The target is a Roadblock/LC7 domain-containing protein from Bacteroidota.

Target sequence: MKITAFRLGNIVSLAYDPERYGVIISMDLSGQIHLSNKETPDDIRDTIGIEVTEKLLSKFGCETAIYINGTEIIISFSGKRVTVTIDGVSYQISFLHQLQNIFYVNTGQELIDLDRLIYLIHK

Starting nanobody sequence: QVQLQESGGGSVQAGGSLTLSCAASGYTDSLGAIGWFRQAPGKENEGVAAIFLFNGRTTYADSVKGRFTISRDNAKDTVYLRMNSLKPEDTAIYYCASFDFYYGRGSREIYWGQGTQVTVSS

All structures are predictions, and each verdict on binding is computed from them rather than measured.

Phe52Leu/Arg57Lys, in the binder's CDR2 (numbered sequentially along the chain), is expected to weaken binding greatly. In the parent sequence, Phe52 rests against target Ala15, while Arg57 forms salt bridges with target Asp43 and Asp46 despite the nearby positive charge of target Arg45. The variant cannot be placed reliably on the target, although both mutations preserve the general character of the side chain.

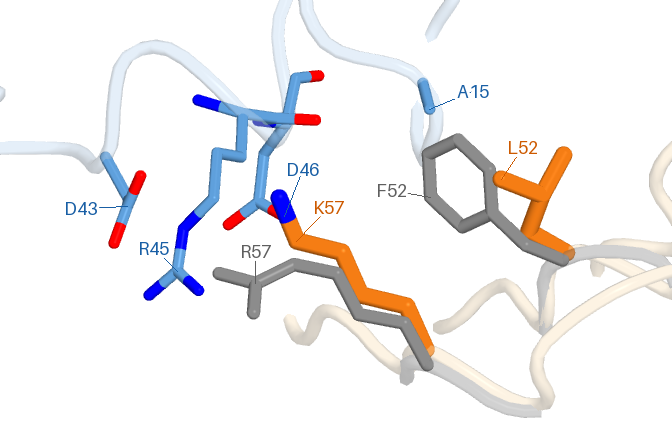
Phe52Leu/Arg57Lys is overlaid on the parent pose, with old side chains gray, new ones orange, and target Ala15, Asp43, Arg45 and Asp46 blue. Here and below, any dashes link polar atoms that lie close in one sampled model; the text counts only contacts that most of the models share.

If Phe52Val/Phe99Asp/Glu109Leu were made, binding would probably be severely compromised. Both binder phenylalanines contact target Ala15, and Phe99, in CDR3, also covers target Pro18, whereas Glu109 only grazes target Lys80. No dependable complex emerges, perhaps because a nonpolar patch loses two rings and gains a carboxylate.

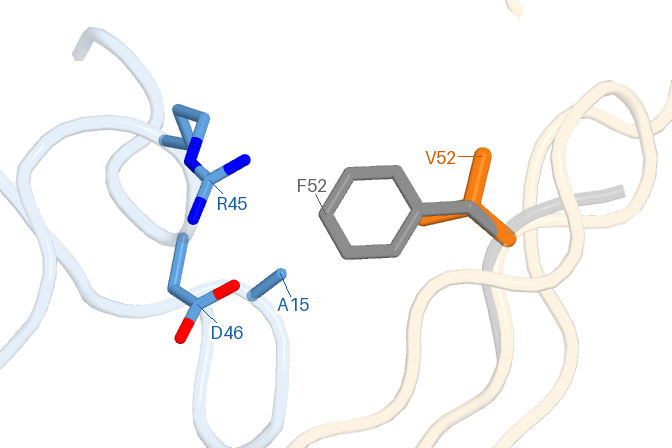
Phe52Val is overlaid on the parent pose near target Ala15, Arg45 and Asp46.

With Gly106Ser/Glu109Trp/Ile110Arg in CDR3, the binder is predicted to fall far short of the parent sequence. Binder Gly106 and Glu109 lie at the margins of target Phe95 and Lys80, respectively, and Ile110 leans on target Glu19. Arginine might seem a natural partner for that glutamate, but there is no trustworthy pose to support such a pairing.

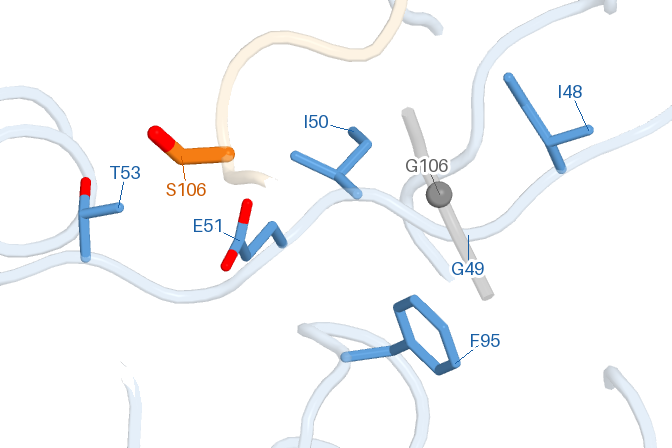
Gly106Ser is overlaid on the parent pose near target Gly49, Glu51 and Phe95.

Ala50Tyr is expected to weaken binding sharply. The methyl group of this CDR2 alanine sits against target Tyr16, and the variant has no well-defined binding mode. The likely inference is that the site has too little room for a phenol ring.

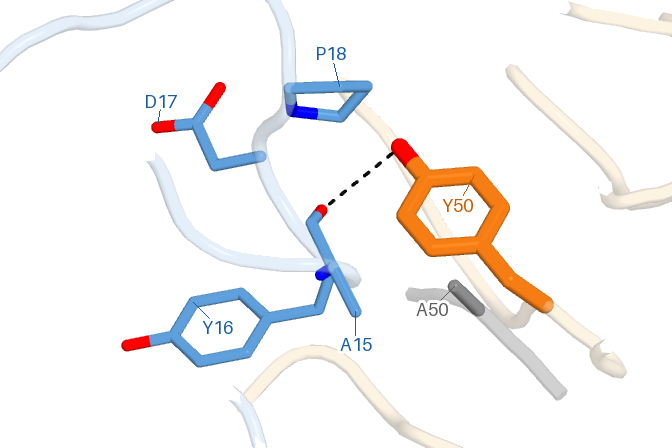
Ala50Tyr is shown with target Ala15, Tyr16, Asp17 and Pro18.

Introducing Phe52Tyr/Phe101Val/Arg105Asp would probably impair binding badly. In the parent sequence, Phe52 meets target Ala15, Phe101 meets target Ile48, and Arg105 brushes target Ser94. An added hydroxyl, a smaller hydrophobe and a reversed charge arrive together, and the uncertain model cannot separate their effects.

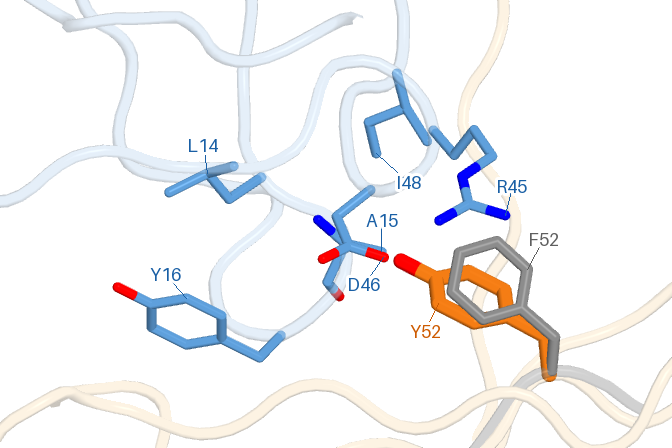
Phe52Tyr is overlaid on the parent pose near target Ala15, Asp46 and Ile48.

The Ala50Val/Thr59Phe/Phe99Val variant is computed to underperform the parent sequence by a wide margin. The original residues together cover target Ala15, Tyr16 and Pro18, with Thr59 also reaching target Asp46. Enlarging two CDR2 side chains may crowd this loop, although no reliable structure is available to confirm it.

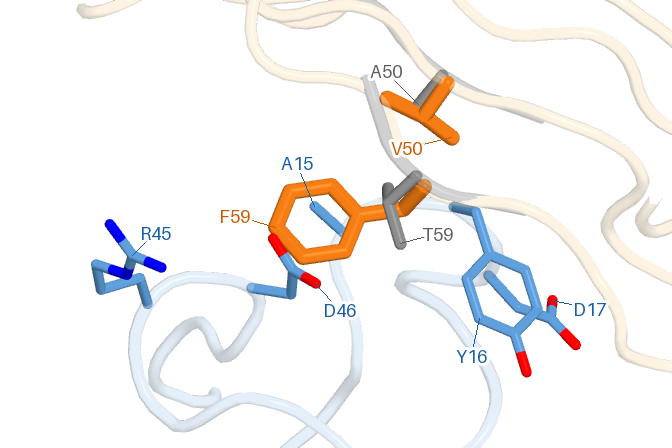
Ala50Val and Thr59Phe are overlaid on the parent pose near target Ala15, Tyr16 and Asp46.

Thr59Val/Gly106Ala/Arg108Gly is expected to reduce binding greatly. Valine keeps the shape of binder Thr59 but removes a hydroxyl near target Asp46. In CDR3, Gly106 and Arg108 make only glancing contact with target Phe95 and Glu51, yet moving a glycine can alter a loop's conformation. Either effect could contribute to the lack of a settled pose.

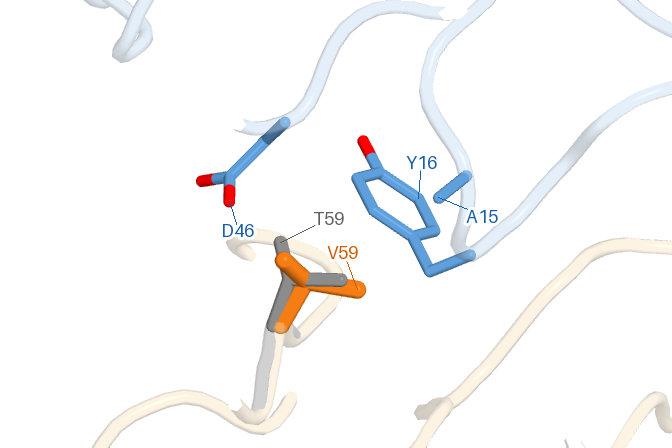
Thr59Val is overlaid on the parent pose near target Ala15, Tyr16 and Asp46.

If Tyr102Asp were made, binding would probably improve. Neither residue at this CDR3 position keeps a steady contact with the target, but binder Arg108 gains a salt bridge to target Glu51. The benefit therefore seems indirect, perhaps arising from the loop's shape or charge. The mutation joins the parent sequence.

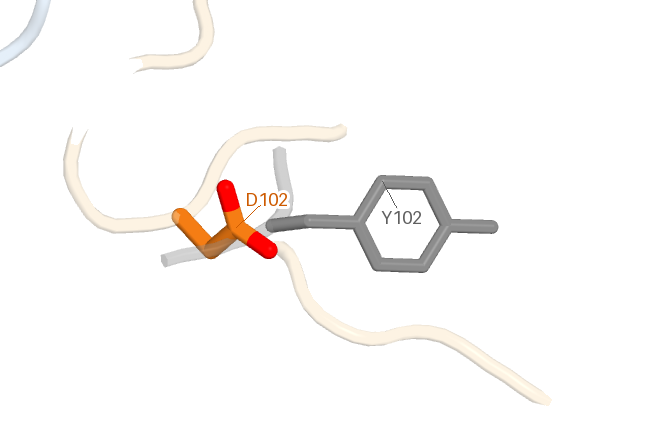
Tyr102Asp is shown with no target residue close enough to draw.

With Phe99Leu/Phe101Leu/Gly106Ala, the binder is predicted to perform much like the parent sequence. The leucines maintain the contacts with target Pro18 and Ile48, suggesting that neither site requires an aromatic ring. The pose shifts, and Ala106 skims target Glu51, Lys80 and Ser94 instead of Gly49 and Phe95. Binder Phe52 reaches target Asp46, Arg105 gains a backbone hydrogen bond to target Ser94, and Arg108 trades its salt bridge for a hydrogen bond to the backbone of target Gly49. Gains and losses appear to cancel, and the mutations are not kept.

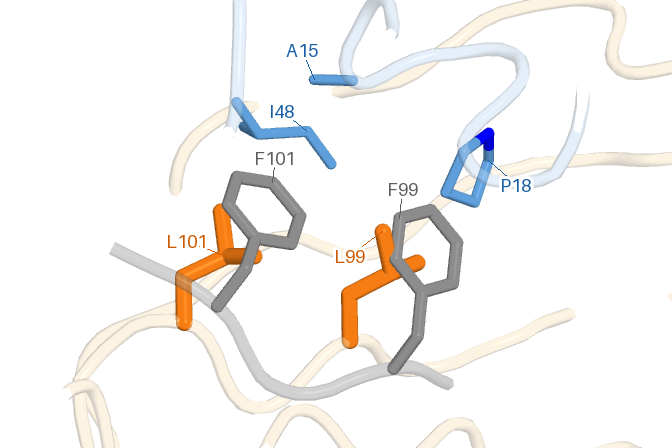
Phe99Leu and Phe101Leu are shown with target Ala15, Pro18 and Ile48.

Gly104Thr is expected to weaken binding severely. This CDR3 glycine lies just within reach of target Phe95 and His97, contacts too slight to explain why the variant loses a defined pose. The loop may need a backbone geometry or a close approach that a branched side chain prevents.

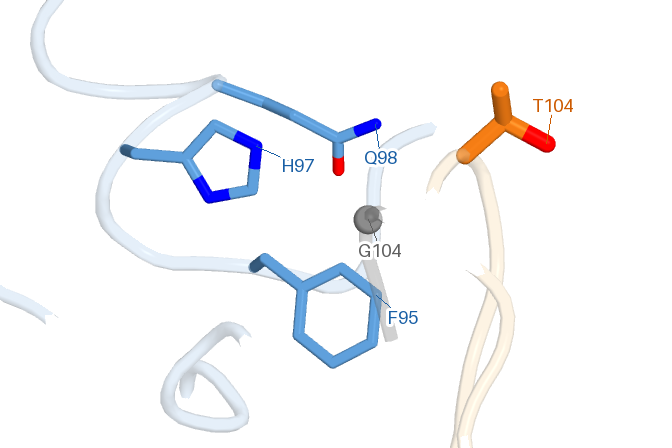
Gly104Thr is shown with target Phe95, His97 and Gln98.

Made alone, Thr59Phe would probably compromise binding heavily. In the current parent sequence, Thr59 nestles against target Ala15 and Tyr16 and hydrogen-bonds to target Asp46. Phenylalanine is much larger and has no hydroxyl to offer, which plausibly explains the absence of a convincing complex.

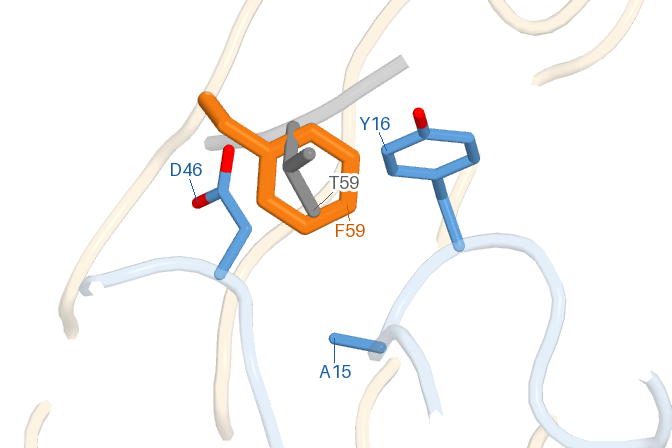
Thr59Phe is shown with target Ala15, Tyr16 and Asp46.

Carrying Arg57Lys as its only new mutation, the binder trails the parent sequence badly in predicted binding. Its placement becomes uncertain even though the positive charge remains. Arginine's longer reach and broad guanidinium group may let it engage target Asp43 and Asp46 together in a way that lysine cannot.

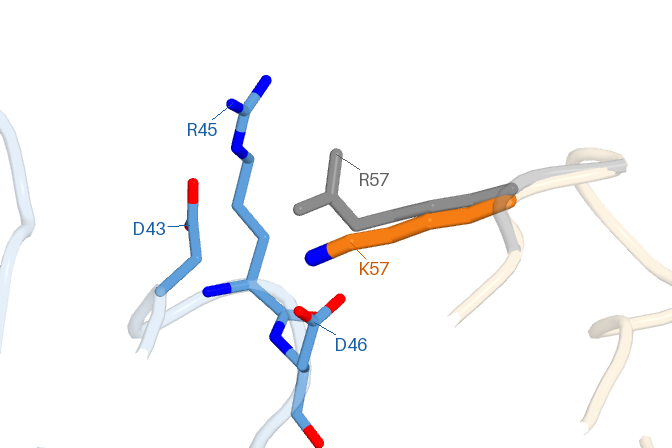
Arg57Lys is overlaid on the parent pose near target Asp43, Arg45 and Asp46.

Phe99Leu/Phe101Ile/Arg105Thr is expected to improve binding. Leu99 retains the contact with target Pro18, while Ile101 leaves target Ile48 for a light touch on Phe95. Binder position 105 moves from the fringe of target Ile48, Gly49 and Phe95 to that of Lys80 and Ser94. Elsewhere, binder Ala50 and Phe52 gain contacts with target Ala15 and Asp46, respectively, and binder Tyr103 makes a backbone hydrogen bond to target Ser94.

These gains apparently outweigh the loss of the Arg108 salt bridge and of a backbone hydrogen bond from binder Asn45 to target Arg20. No single mutation can be credited, and all three enter the parent sequence.

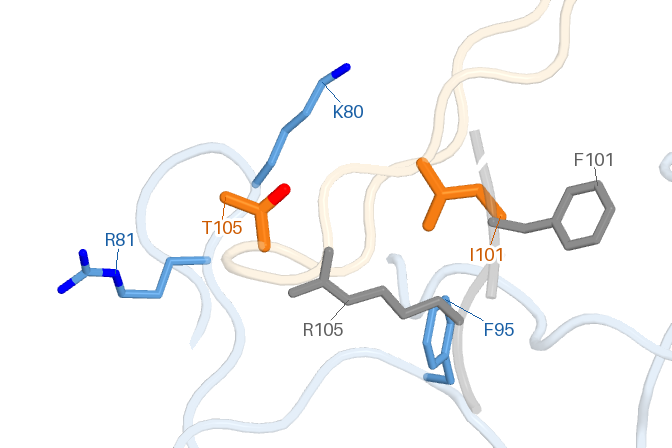
Phe101Ile and Arg105Thr are shown near target Lys80, Arg81 and Phe95, with the old binder overlaid on the new pose.

If Phe52Tyr/Tyr103Leu were made, binding would probably suffer greatly. Binder Phe52 now fits against target Ala15, Asp46 and Ile48, while Tyr103 lies on target Phe95 and bonds to target Ser94. The variant has no credible pose. Leucine could in principle keep a backbone hydrogen bond, so the lost ring or the new hydroxyl at position 52 is the likelier cause.

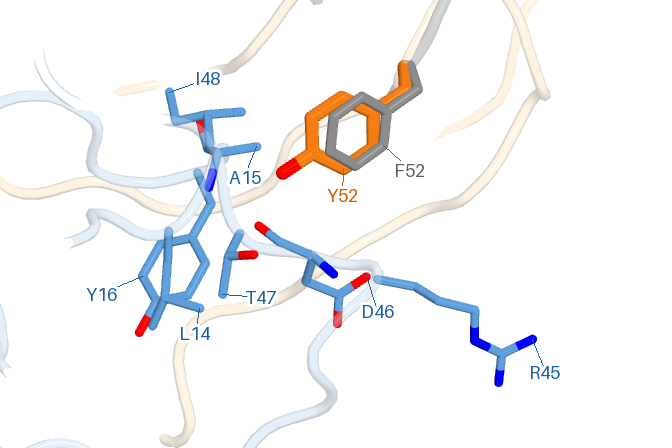
Phe52Tyr is overlaid on the parent pose near target Ala15, Asp46, Thr47 and Ile48.

The Arg57Asn/Thr105Asp/Arg108His variant is modelled as binding far less well than the parent sequence. Asparagine cannot reproduce the salt bridges to target Asp43 and Asp46. Histidine is probably too short to replace Arg108, which now hydrogen-bonds to target Ser13 and the backbones of target Pro18 and Gly49. Thr105 has only faint contacts with target Lys80 and Ser94, and the doubtful pose leaves the aspartate's effect unknown.

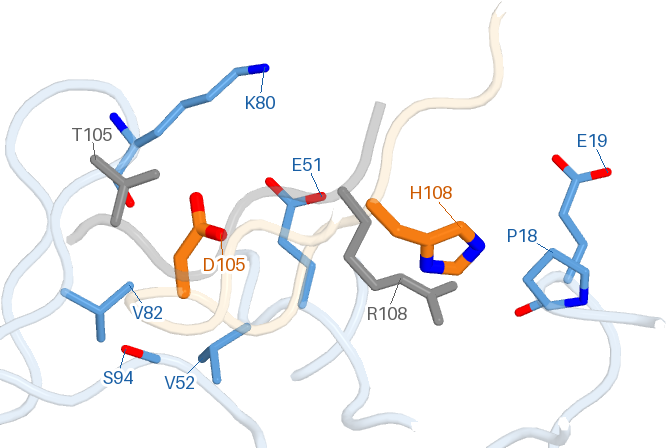
Thr105Asp and Arg108His are overlaid on the parent pose near target Pro18, Glu51, Lys80 and Ser94.

Phe52Tyr/Thr59Ser/Ile101Val is expected to weaken binding greatly. It adds a hydroxyl to the ring beside target Ala15, removes a methyl near target Tyr16 and Asp46, and shortens a side chain that scarcely reaches target Phe95. As with every variant altering binder Phe52, no reliable complex results, although that position is never changed alone.

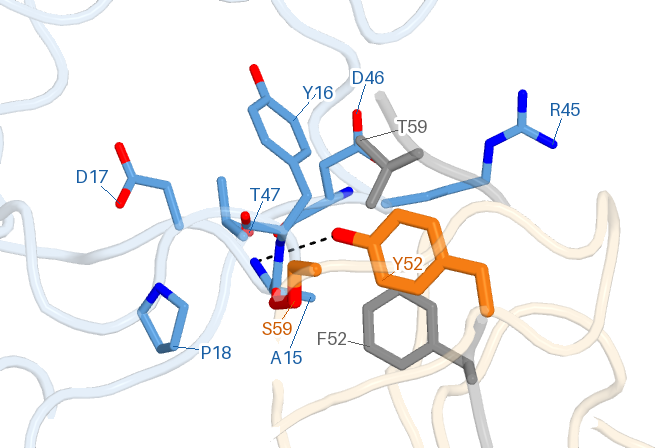
Phe52Tyr and Thr59Ser are shown with target Ala15, Tyr16 and Asp46.

Introducing Ala33Ile/Ile110Phe would probably improve binding greatly. In CDR1, Ala33 has no steady partner, whereas isoleucine reaches target Ile48. In CDR3, Ile110 contacts target Pro18 and Glu19, whereas phenylalanine settles on Pro18 alone. Binder Gly104 gains a backbone hydrogen bond to target Ser94, while binder Ala50 loses its contact with target Ala15 and binder Glu109 loses a salt bridge to target Lys80. Better burial of nonpolar surface is a reasonable explanation, though each mutation's share is unknown. Both are carried forward.

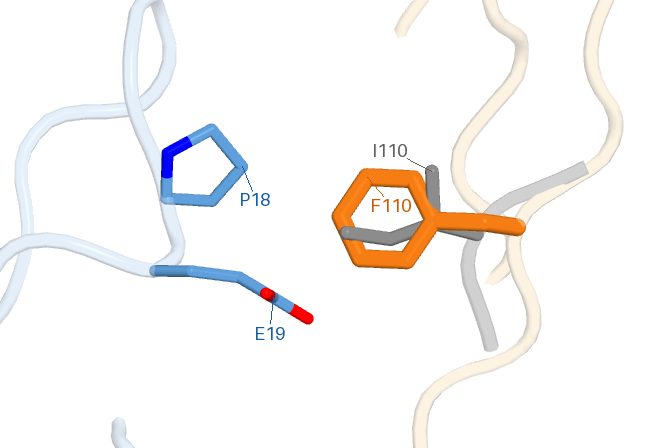
Ile110Phe is shown with target Pro18 and Glu19.

With Ile33Asn/Thr58Ile/Leu99Ile, the binder is predicted to fall far below the parent sequence. Asparagine puts a polar amide where Ile33 meets target Ile48, and isoleucine moves the branch point of the side chain resting on target Pro18. Binder Thr58, in CDR2, only skirts target Asp46. Disruption of the two nonpolar contacts is plausible, but the variant's placement is too uncertain to tell.

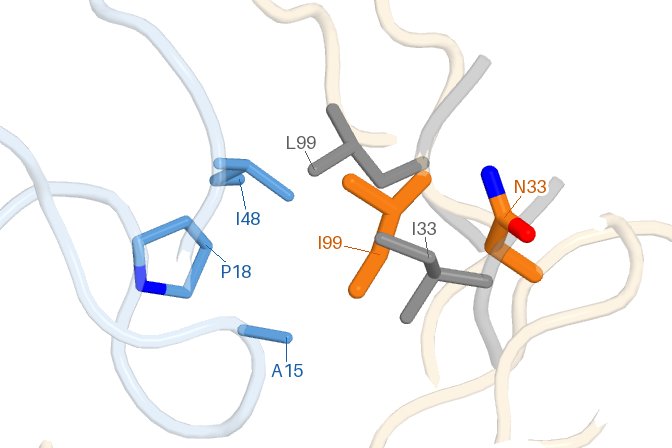
Ile33Asn and Leu99Ile are overlaid on the parent pose near target Ala15, Pro18 and Ile48.

The best design overall carries Ala33Ile/Phe99Leu/Phe101Ile/Tyr102Asp/Arg105Thr/Ile110Phe. Its interface is modelled with confidence, and its predicted binding is far better than that of the starting nanobody.

Final sequence: QVQLQESGGGSVQAGGSLTLSCAASGYTDSLGIIGWFRQAPGKENEGVAAIFLFNGRTTYADSVKGRFTISRDNAKDTVYLRMNSLKPEDTAIYYCASLDIDYGTGSREFYWGQGTQVTVSS

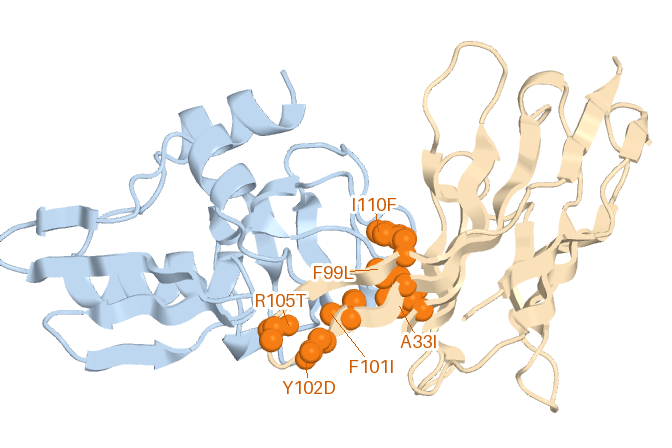
The final complex is shown with the target pale blue, the binder pale orange and side chains that differ from the start as orange spheres.

Against this target, the predictions favor nonpolar cover for Pro18, Ile48 and Phe95. Binder Leu99, Phe110 and framework Phe37 gather around target Pro18, binder Ile33, Phe52 and Ile101 meet target Ile48, and binder Ile101 and Tyr103 meet target Phe95. Target Tyr16 is flanked by small binder residues: Ala50, Thr59 and Ala61.

The favored polar contacts center on arginine at binder position 57, paired with target Asp43 and Asp46. Binder Tyr103 and Gly104 make backbone hydrogen bonds to target Ser94, and binder Arg108 bonds to target Ser13 and the backbones of Pro18 and Gly49. In the framework, Asp62 pairs with target Lys38 and Gly47 bonds to target Asp17. Aspartate is preferred to tyrosine at binder position 102, apparently for indirect reasons, while the CDR3 salt bridges to target Glu51 and Lys80 seem dispensable.

The changes most clearly disfavored are aromatic bulk at binder position 50 or 59, lysine in place of Arg57, and threonine in place of Gly104. The predictions also favor leaving binder Phe52 intact, on the weaker evidence of combined mutations.